# Designing a minibinder against a Sphingobacterium CinA domain protein

The target was a CinA C-terminal domain-containing protein from Sphingobacterium, possibly a single domain of the full protein.

Target sequence: MKINEKKLNRIGEQIKLKGYKMSLAESMPAGFFTSIWSLQTESGNYLHGSIVCYAEKIKKEVLKVPGSLIDQYSAESKQVTEAMLVGLAKVIPADIHIAVTGKAFSDSEENSNSIRGDVFLCISCKNKVISQKFQYSSRNAAHIFISAFNTSLDILESLLFK

The starting design was an 89-residue minibinder: MKRLEIDVRNDDGELLEPLEYELPEEGASTSTIFRFVLKILDAADDDDVIVTARLYDDDDDEPKSELEVRSIPTDKLRARVLNDDDDDD

Here is the predicted structure of the unmutated complex.
């Protein structure tokens, strides 16, 4: 499993051509998405920044994710990921926002509603948002991260090209 | 042969376009179906669209797998998130 570099490069060029800015909120991948984008030539022209909101407290205090959503759906959920995107847009305005949560490891407690390999992506460009849960069948956290990143490129391609 | 049925619906659940495709016996992976659904979303003129893909074996009436992808206007997502206080509709 590897990063789809051709698609990544093509999307990066399109973001530059459109003059768009991009920001990210990452829980589970903990900056993995942002670091891959930072490797793109001239990414400083469009990559505004990101927030690694790994702990629940950071989701609540920095991104203003309602605590009731976390209590009701858990921190790894479609609803919390959507709230992270809304909060991100207020903190780091941009044309493109990417929010991601998920589970790369098995939970030690059986009370969780999510399982290893669950990833929640919420990606917006201008006035359109795609929000979706994915399940990657892997015990390897790096494979889950890479798979989720490539899926995010598919979503970005849909939002940026027609 | 496998059969891929795709429904394109608006926010009200109204069927905008039914599509059907025949696939080889090996079918398609979830990621392949997702990328195809994204192309269908791209072709839709509406900002608030739900695409449901169902994969069937040959003559089976029950899908082997189902994927639902929704694009949503940003303002609608924001309103939904901000309405967590009352849990009202």
């Amino acid at each position: 499993m590897k990063i789809n570099e051709k698609k990544l490069n093509r999307i990066g060029e399109q973001i530059k051509l459109k003059g768009y800015k991009m920001s990210l909120a990452e829980s589970m991948p903990a900056g993995f998405f942002t670091s891959i984008w930072s490797l793109q030539t001239e990414s400083g022209n469009y990559l505004h920044g990101s927030i690694v909101c790994y702990a629940e407290k950071i989701k609540k205090e920095v991104l203003k994710v309602p605590g009731s959503l976390i209590d009701q759906y858990s921190a790894e959920s479609k609803q919390v990921t959507e709230a992270m995107l809304v909060g991100l847009a207020k903190v780091i305005p941009a044309d493109i926002h990417i929010a991601v949560t998920g589970k790369a490891f098995s939970d030690s407690e059986e009370n969780s509603n999510s399982i290893r390999g669950d990833v929640f992506l919420c990606i917006s460009c201008k006035n359109k948002v795609i929000s979706q849960k994915f399940q990657y069948s892997s015990r390897n956290a790096a494979h889950i991260f890479i798979s989720a990143f490539n899926t995010s490129l598919d979503i970005l391609e849909s939002l940026l090209f027609k | 042969m496998k059969r891929l049925e795709i429904d394109v619906r608006n926010d009200d659940g109204e069927l905008l376009e039914p599509l059907e495709y025949e696939l080889p016996e090996e079918g398609a992976s979830t990621s392949t179906i997702f990328r195809f659904v994204l192309k269908i979303l791209d072709a839709a003129d509406d900002d608030d669209v739900i695409v449901t893909a169902r994969l069937y074996d040959d003559d089976d009436d029950e899908p082997k797998s189902e994927l639902e992808v929704r694009s949503i206007p940003t303002d609608k997502l924001r309103a939904r998130v901000l309405n967590d206080d009352d849990d009202d509709d």

The site on the target had three parts: a helix bearing Thr151, Asp154 and Ser158, an exposed strand around Val129, and a helical patch around Glu82 and Val86. The binder met these with its first helix, fourth strand and second helix, respectively. All structures and binding outcomes here came from prediction, and none was measured.

Each variant carried one edit to the binder and was compared with the baseline, the best design up to that point.

## The second helix and the adjoining strand

The first variant changed Arg78 to Gly in the binder's second helix, where the arginine only grazed target Val86. The edit was predicted to weaken binding. Glycine stayed marginally in touch with Val86, so the contacts explained little. Its flexibility may have destabilized the helix.

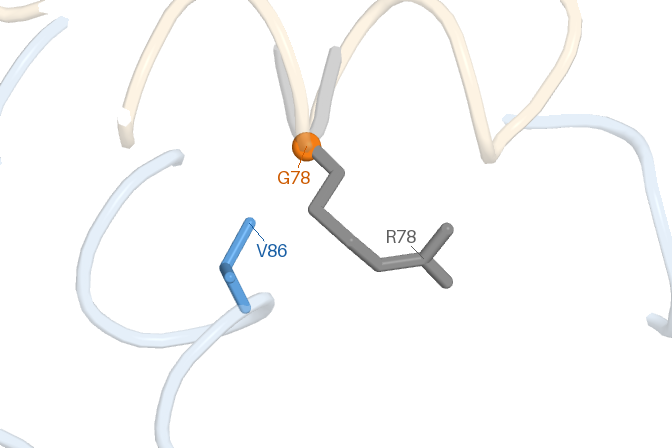
Arg78 to Gly near target Val86, with the old side chain in gray, the new residue in orange and target residues in blue. Each close-up shows one of several predicted models, with close polar atoms joined by dashes; some don't hold up in repeat predictions, and the text doesn't count them.

Arg70, on the fourth strand, lay lightly against target Val129, Ile130 and Ser131. Incorporating Arg70 to Tyr reduced the predicted affinity. The tyrosine formed a hydrogen bond to target Glu82, but binder Thr74 lost its hydrogen bonds to the backbone of target Lys126 and Asn127. Those losses may have outweighed the gains.

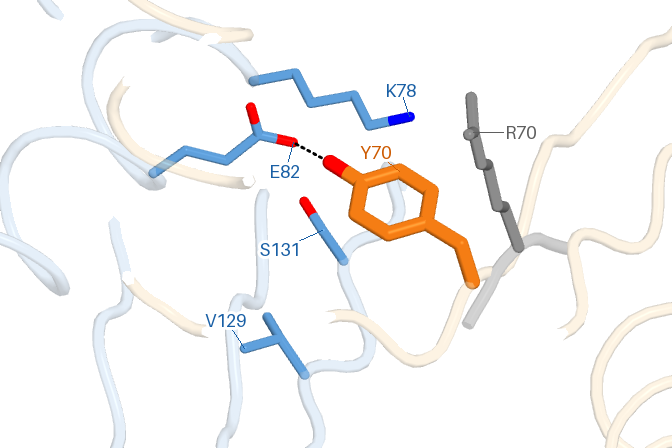
Arg70 to Tyr, with target Lys78, Glu82, Val129 and Ser131.

Leu77, in the second helix, packed against target Glu82, Val86 and Val129. Engineered into the baseline, Leu77 to Phe greatly tightened modelled binding. The ring kept all three partners and also reached target Leu85 and Cys122, probably filling a largely hydrophobic pocket between the target's helix and sheet. This variant became the baseline.

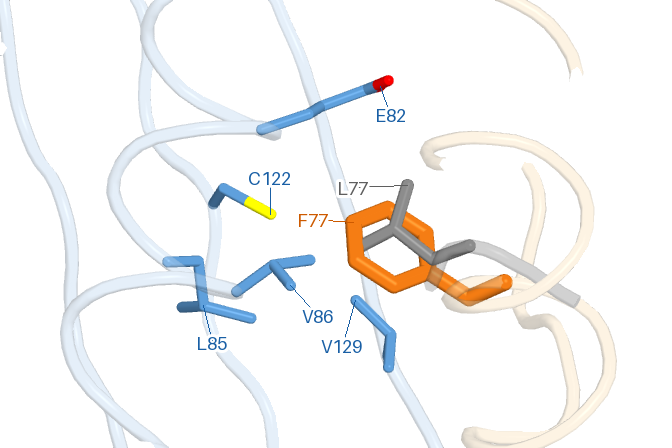
Leu77 to Phe, with target Glu82, Leu85, Val86, Cys122 and Val129.

Ile72, on the fourth strand, made a backbone-to-backbone hydrogen bond with target Val129 and packed against it. The prediction for Ile72 to Phe was much weaker binding. The hydrogen bond survived, but the packing did not, suggesting that a flat ring fitted this spot poorly.

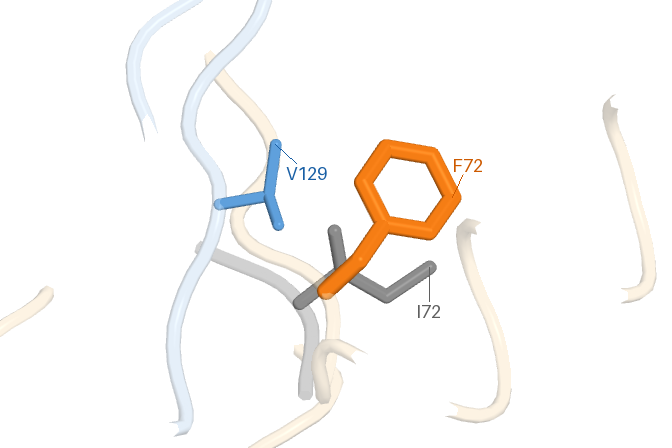
Ile72 to Phe beside target Val129.

The next variant changed the same residue, Ile72, to Tyr. Computed affinity fell sharply. Tyrosine kept both interactions with target Val129, and binder Arg70 gained a backbone bond to target Ser131. However, binder Asp42 stopped packing on target Ser158, and binder Arg80 lost its salt bridge to target Glu82. Touching Val129 was apparently not enough, and the ring may have shifted how the binder sat.

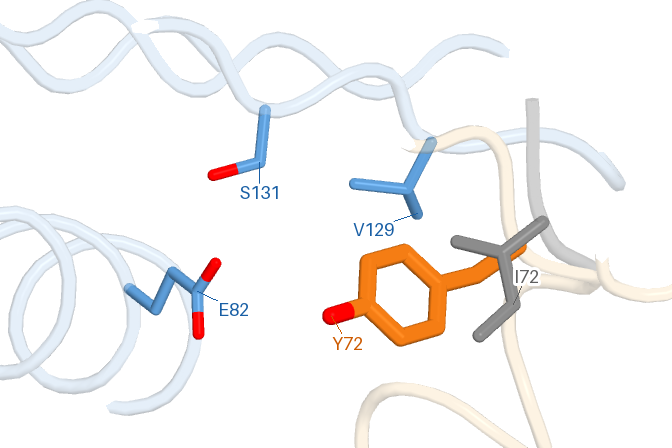
Ile72 to Tyr, with target Glu82, Val129 and Ser131.

In the baseline, that salt bridge joined the second helix to target Glu82. The edit Arg80 to Leu left modelled binding about the same. Leucine made no lasting contact with the target, so the bridge seemed dispensable, as solvent-exposed charge pairs often are. The edit was not kept.

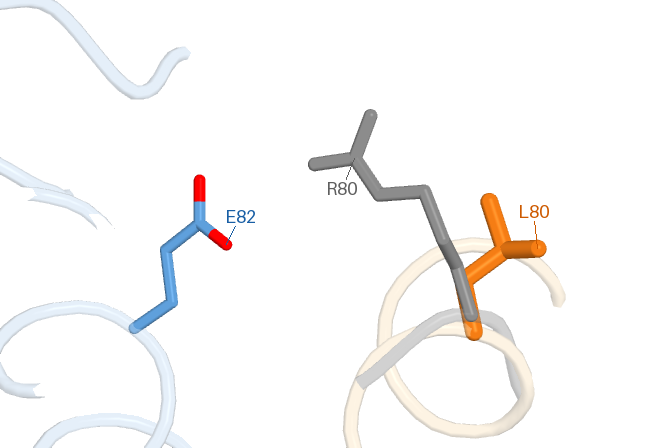
Arg80 to Leu near target Glu82.

## The first helix and the strand pairing

Leu41, in the first helix, was linked to target Lys162 by a backbone hydrogen bond. Leu41 to Asn was predicted to weaken binding severely. No reliable bound arrangement emerged, so there were no new contacts to interpret. Asparagine is polar and a poor helix former, and it may have disturbed the binder's own fold.

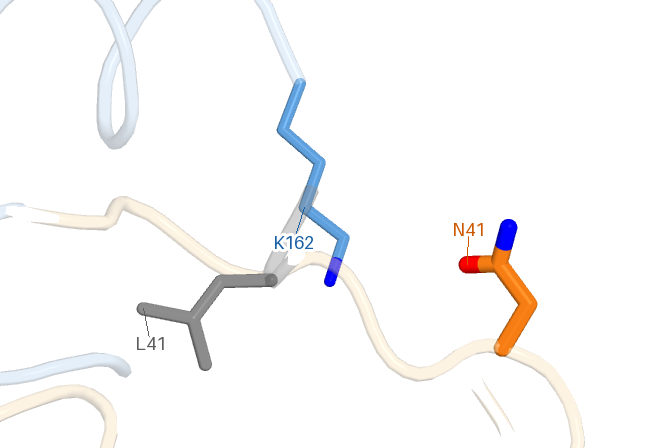
Leu41 to Asn near target Lys162, with the variant overlaid on the earlier design's pose.

Val69, on the fourth strand, only brushed target Ile130 and Gln132. Incorporating Val69 to Ala lowered the predicted affinity substantially. The position gained a backbone hydrogen bond to Gln132, so the contacts did not explain the drop. Valine favors strands much more than alanine does and may have helped hold this one in shape.

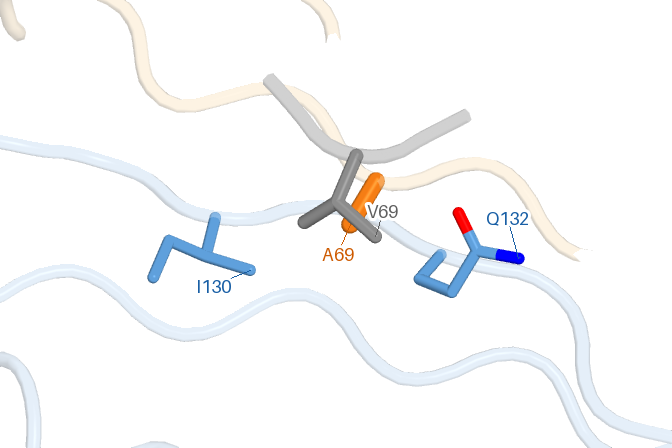
Val69 to Ala, with target Ile130 and Gln132.

Arg35, in the first helix, packed against target Asp154 and formed a salt bridge with it. Placed in the baseline, Arg35 to Gln loosened modelled binding. Neutral glutamine kept the packing but could not pair charges. Unlike the bridge from Arg80, this one appeared to contribute.

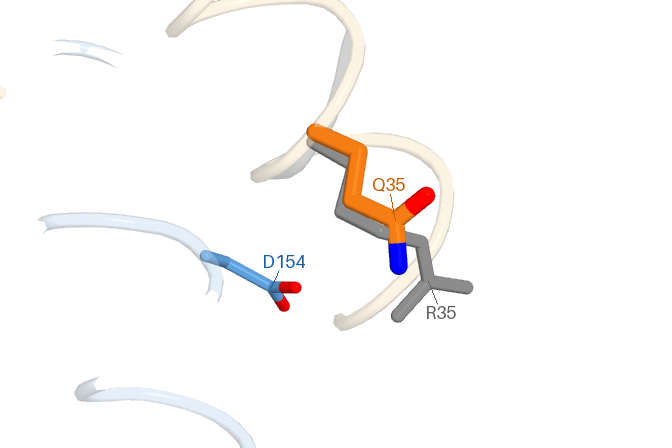
Arg35 to Gln beside target Asp154.

Its neighbor Phe34 rested against target Phe134, Thr151 and Ile155. The prediction for Phe34 to Trp was far weaker binding. Tryptophan kept these partners, reached target Gln132 and hydrogen-bonded to target Asp154. Meanwhile, binder Arg35 lost its hold on Asp154, and binder Asp42 no longer packed on target Ser158. The larger ring probably made its new contacts at the expense of the rest of the helix.

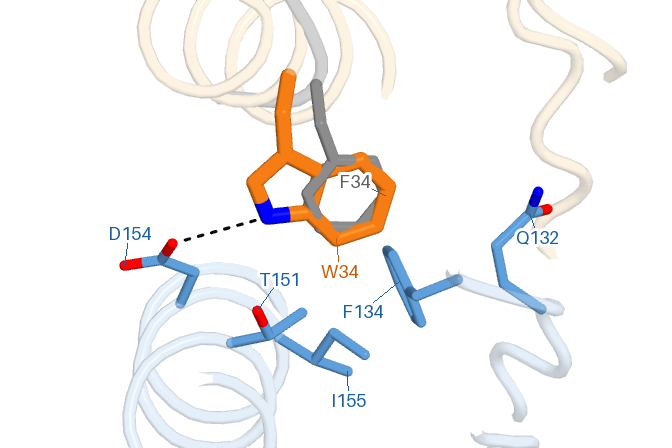
Phe34 to Trp, with target Gln132, Phe134, Thr151, Asp154 and Ile155.

## The hydrophobic patch and its surroundings

Phe77 occupied the pocket formed by target Glu82, Leu85, Val86, Cys122 and Val129. Incorporating Phe77 to Val cut the computed affinity steeply. Valine reached only Glu82 and Val129. Binder Ile72 also stopped packing on Val129, and binder Asp42 let go of target Ser158. Leaving the pocket underfilled seemed to loosen even distant parts of the interface.

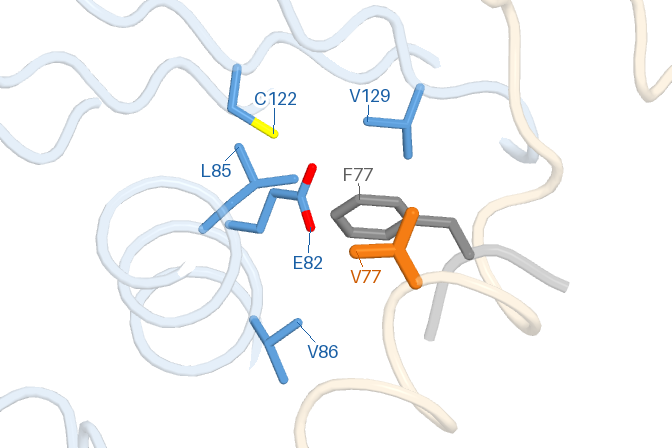
Phe77 to Val, with target Glu82, Leu85, Val86, Cys122 and Val129.

One helical turn along, Val81 lay against target Glu82, Ala83 and Val86. Introduced into the baseline, Val81 to Asn greatly loosened predicted binding. Asparagine retained only the Val86 contact. A polar amide was likely a poor cover for this mostly nonpolar surface, since burying it costs hydrogen bonds to water.

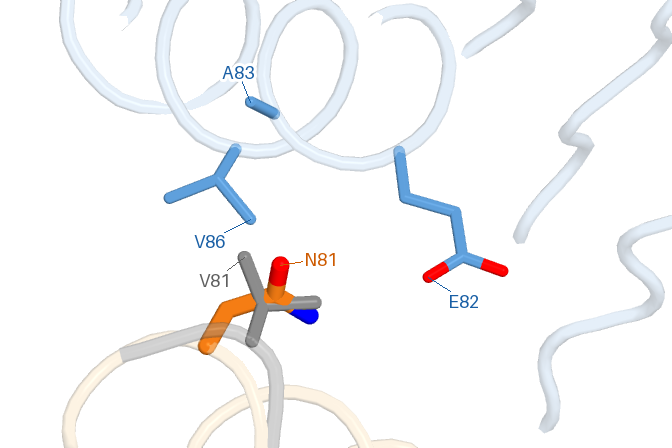
Val81 to Asn, with target Glu82, Ala83 and Val86.

Back on the strand, the next edit was Ile72 to Arg, at the residue that both hydrogen-bonded to and packed on target Val129. Binding was predicted to be much weaker. Only the backbone bond remained, and the bridge from binder Arg80 to target Glu82 disappeared. A long, charged side chain presumably made a poor substitute for a compact hydrophobic one.

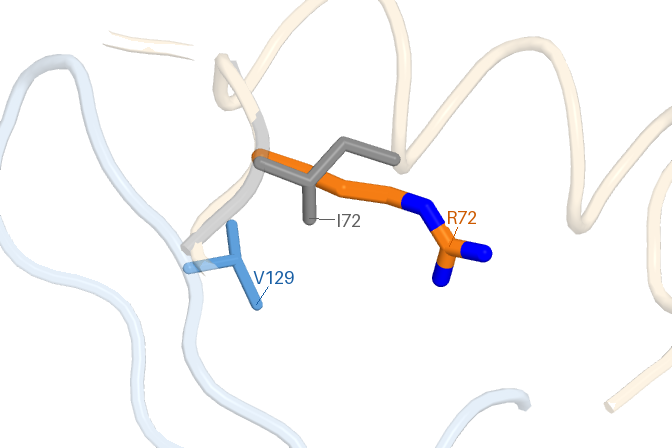
Ile72 to Arg beside target Val129.

Ala44, in a loop after the first helix, had no consistent contact with the target. Incorporating Ala44 to Leu reduced the modelled affinity. Leucine made only glancing contact with target Lys162, and the contacts offered no clear reason for the decline.

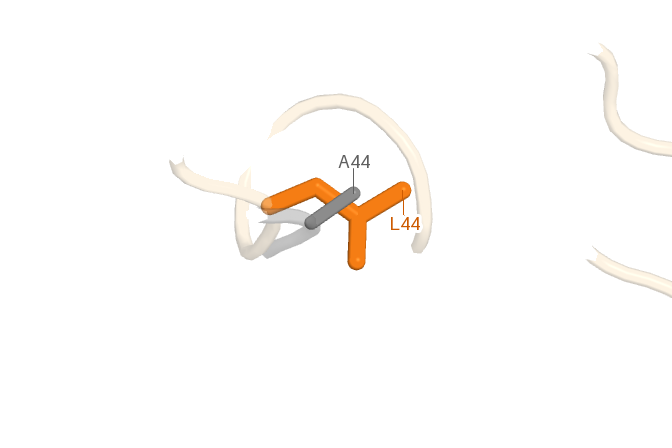
Ala44 to Leu, with no target residue near enough to be drawn.

Another variant changed Ile72 to Leu, an isomer of the residue that lay against target Val129. Predicted binding loosened greatly. The backbone bond persisted but the packing was lost, although binder Arg78 now packed on target Val86. Like Phe, Tyr and Arg, leucine lacks isoleucine's branch at the beta carbon. That strand-favoring shape, more than hydrophobicity alone, may have been what the position needed.

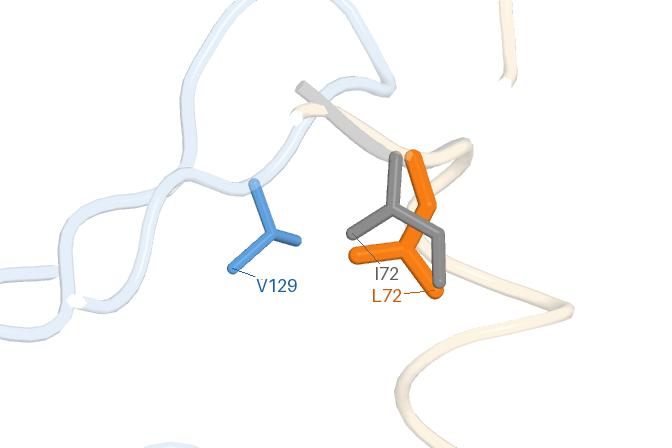
Ile72 to Leu beside target Val129.

The edit Phe77 to Ile replaced the ring in the pocket between the target's helix and sheet. The prediction was for much weaker binding. Like valine, isoleucine touched only target Glu82 and Val129, and binder Ile72 again lost its packing. New contacts elsewhere did not compensate. Reach probably mattered here: leucine had extended to target Val86, but only phenylalanine also met Leu85 and Cys122.

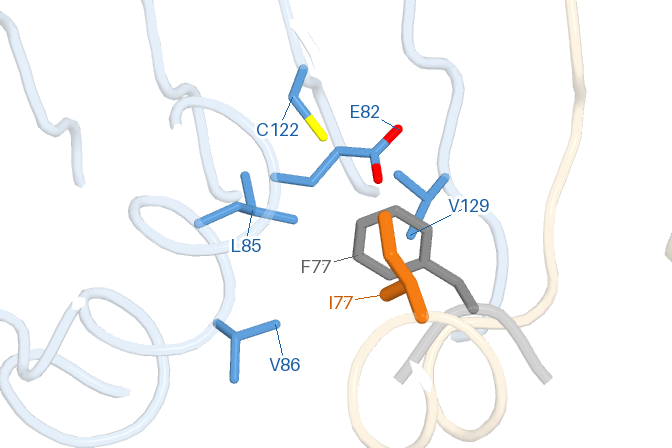
Phe77 to Ile, with target Glu82, Leu85, Val86, Cys122 and Val129.

## The rim of the patch

Binder Asp86, in the loop after the second helix, had no stable partner on the target. Incorporating Asp86 to Phe boosted the predicted affinity. The ring packed against target Leu69 and Gln79, probably extending the buried surface. Binder Arg80 lost its bridge to target Glu82, which had already seemed dispensable. This variant became the baseline.

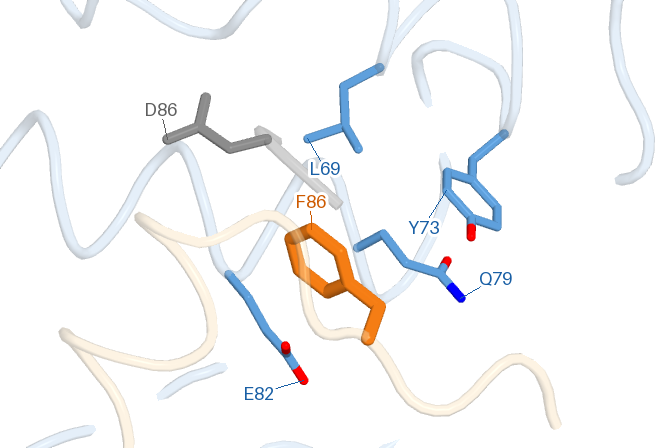
Asp86 to Phe, with target Leu69, Tyr73, Gln79 and Glu82, and the old binder overlaid on the new pose.

In this baseline, Arg78 skimmed target Val86 and Ala89. The edit Arg78 to Thr left modelled binding essentially unchanged. Threonine packed on Val86, while binder Phe34 lost target Thr151 and binder Phe77 lost target Leu85. Arginine itself thus seemed unnecessary, and the earlier result may have reflected glycine's flexibility. The edit was not kept.

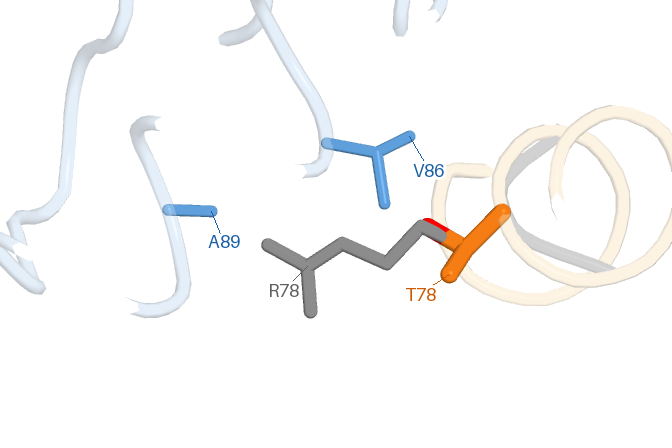
Arg78 to Thr, with target Val86 and Ala89.

## What this target wants from a binder

The best design carried two edits, Leu77 to Phe and Asp86 to Phe. Its interface was predicted with confidence, and its computed binding was far better than that of the starting design.

Final sequence: MKRLEIDVRNDDGELLEPLEYELPEEGASTSTIFRFVLKILDAADDDDVIVTARLYDDDDDEPKSELEVRSIPTDKFRARVLNDDFDDD

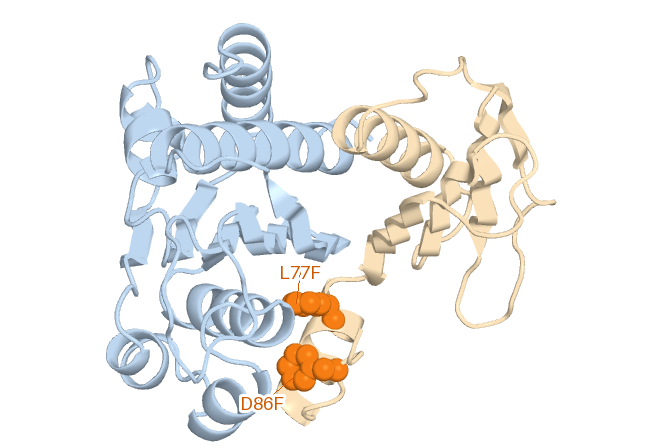
The final complex, with the target in pale blue, the binder in pale orange and the side chains changed from the start as orange spheres.

The predictions favored nonpolar side chains shaped to each part of the site. On the target's hydrophobic patch, they favored phenylalanine at binder position 77 to reach Leu85 and Cys122, valine at 81 to cover Ala83 and Val86, and phenylalanine at 86 against Leu69 and Gln79. Along the target's exposed strand, they favored backbone pairing with beta-branched residues, isoleucine at binder position 72 and valine at 69. Against the target's C-terminal helix, they favored phenylalanine at binder position 34, a positive charge at 35 facing Asp154, and leucine kept at 41. Binder positions 78 and 80 tolerated some change.

The predictions argued against short, beta-branched residues at binder position 77, any of the tested replacements at 72, asparagine at 41 or 81, and glycine at 78. They also disfavored extra bulk at 34 and 44 and tyrosine at 70. A new contact was not enough by itself, particularly when it displaced existing ones such as the salt bridge from binder Arg35 or the hydrogen bonds from binder Thr74.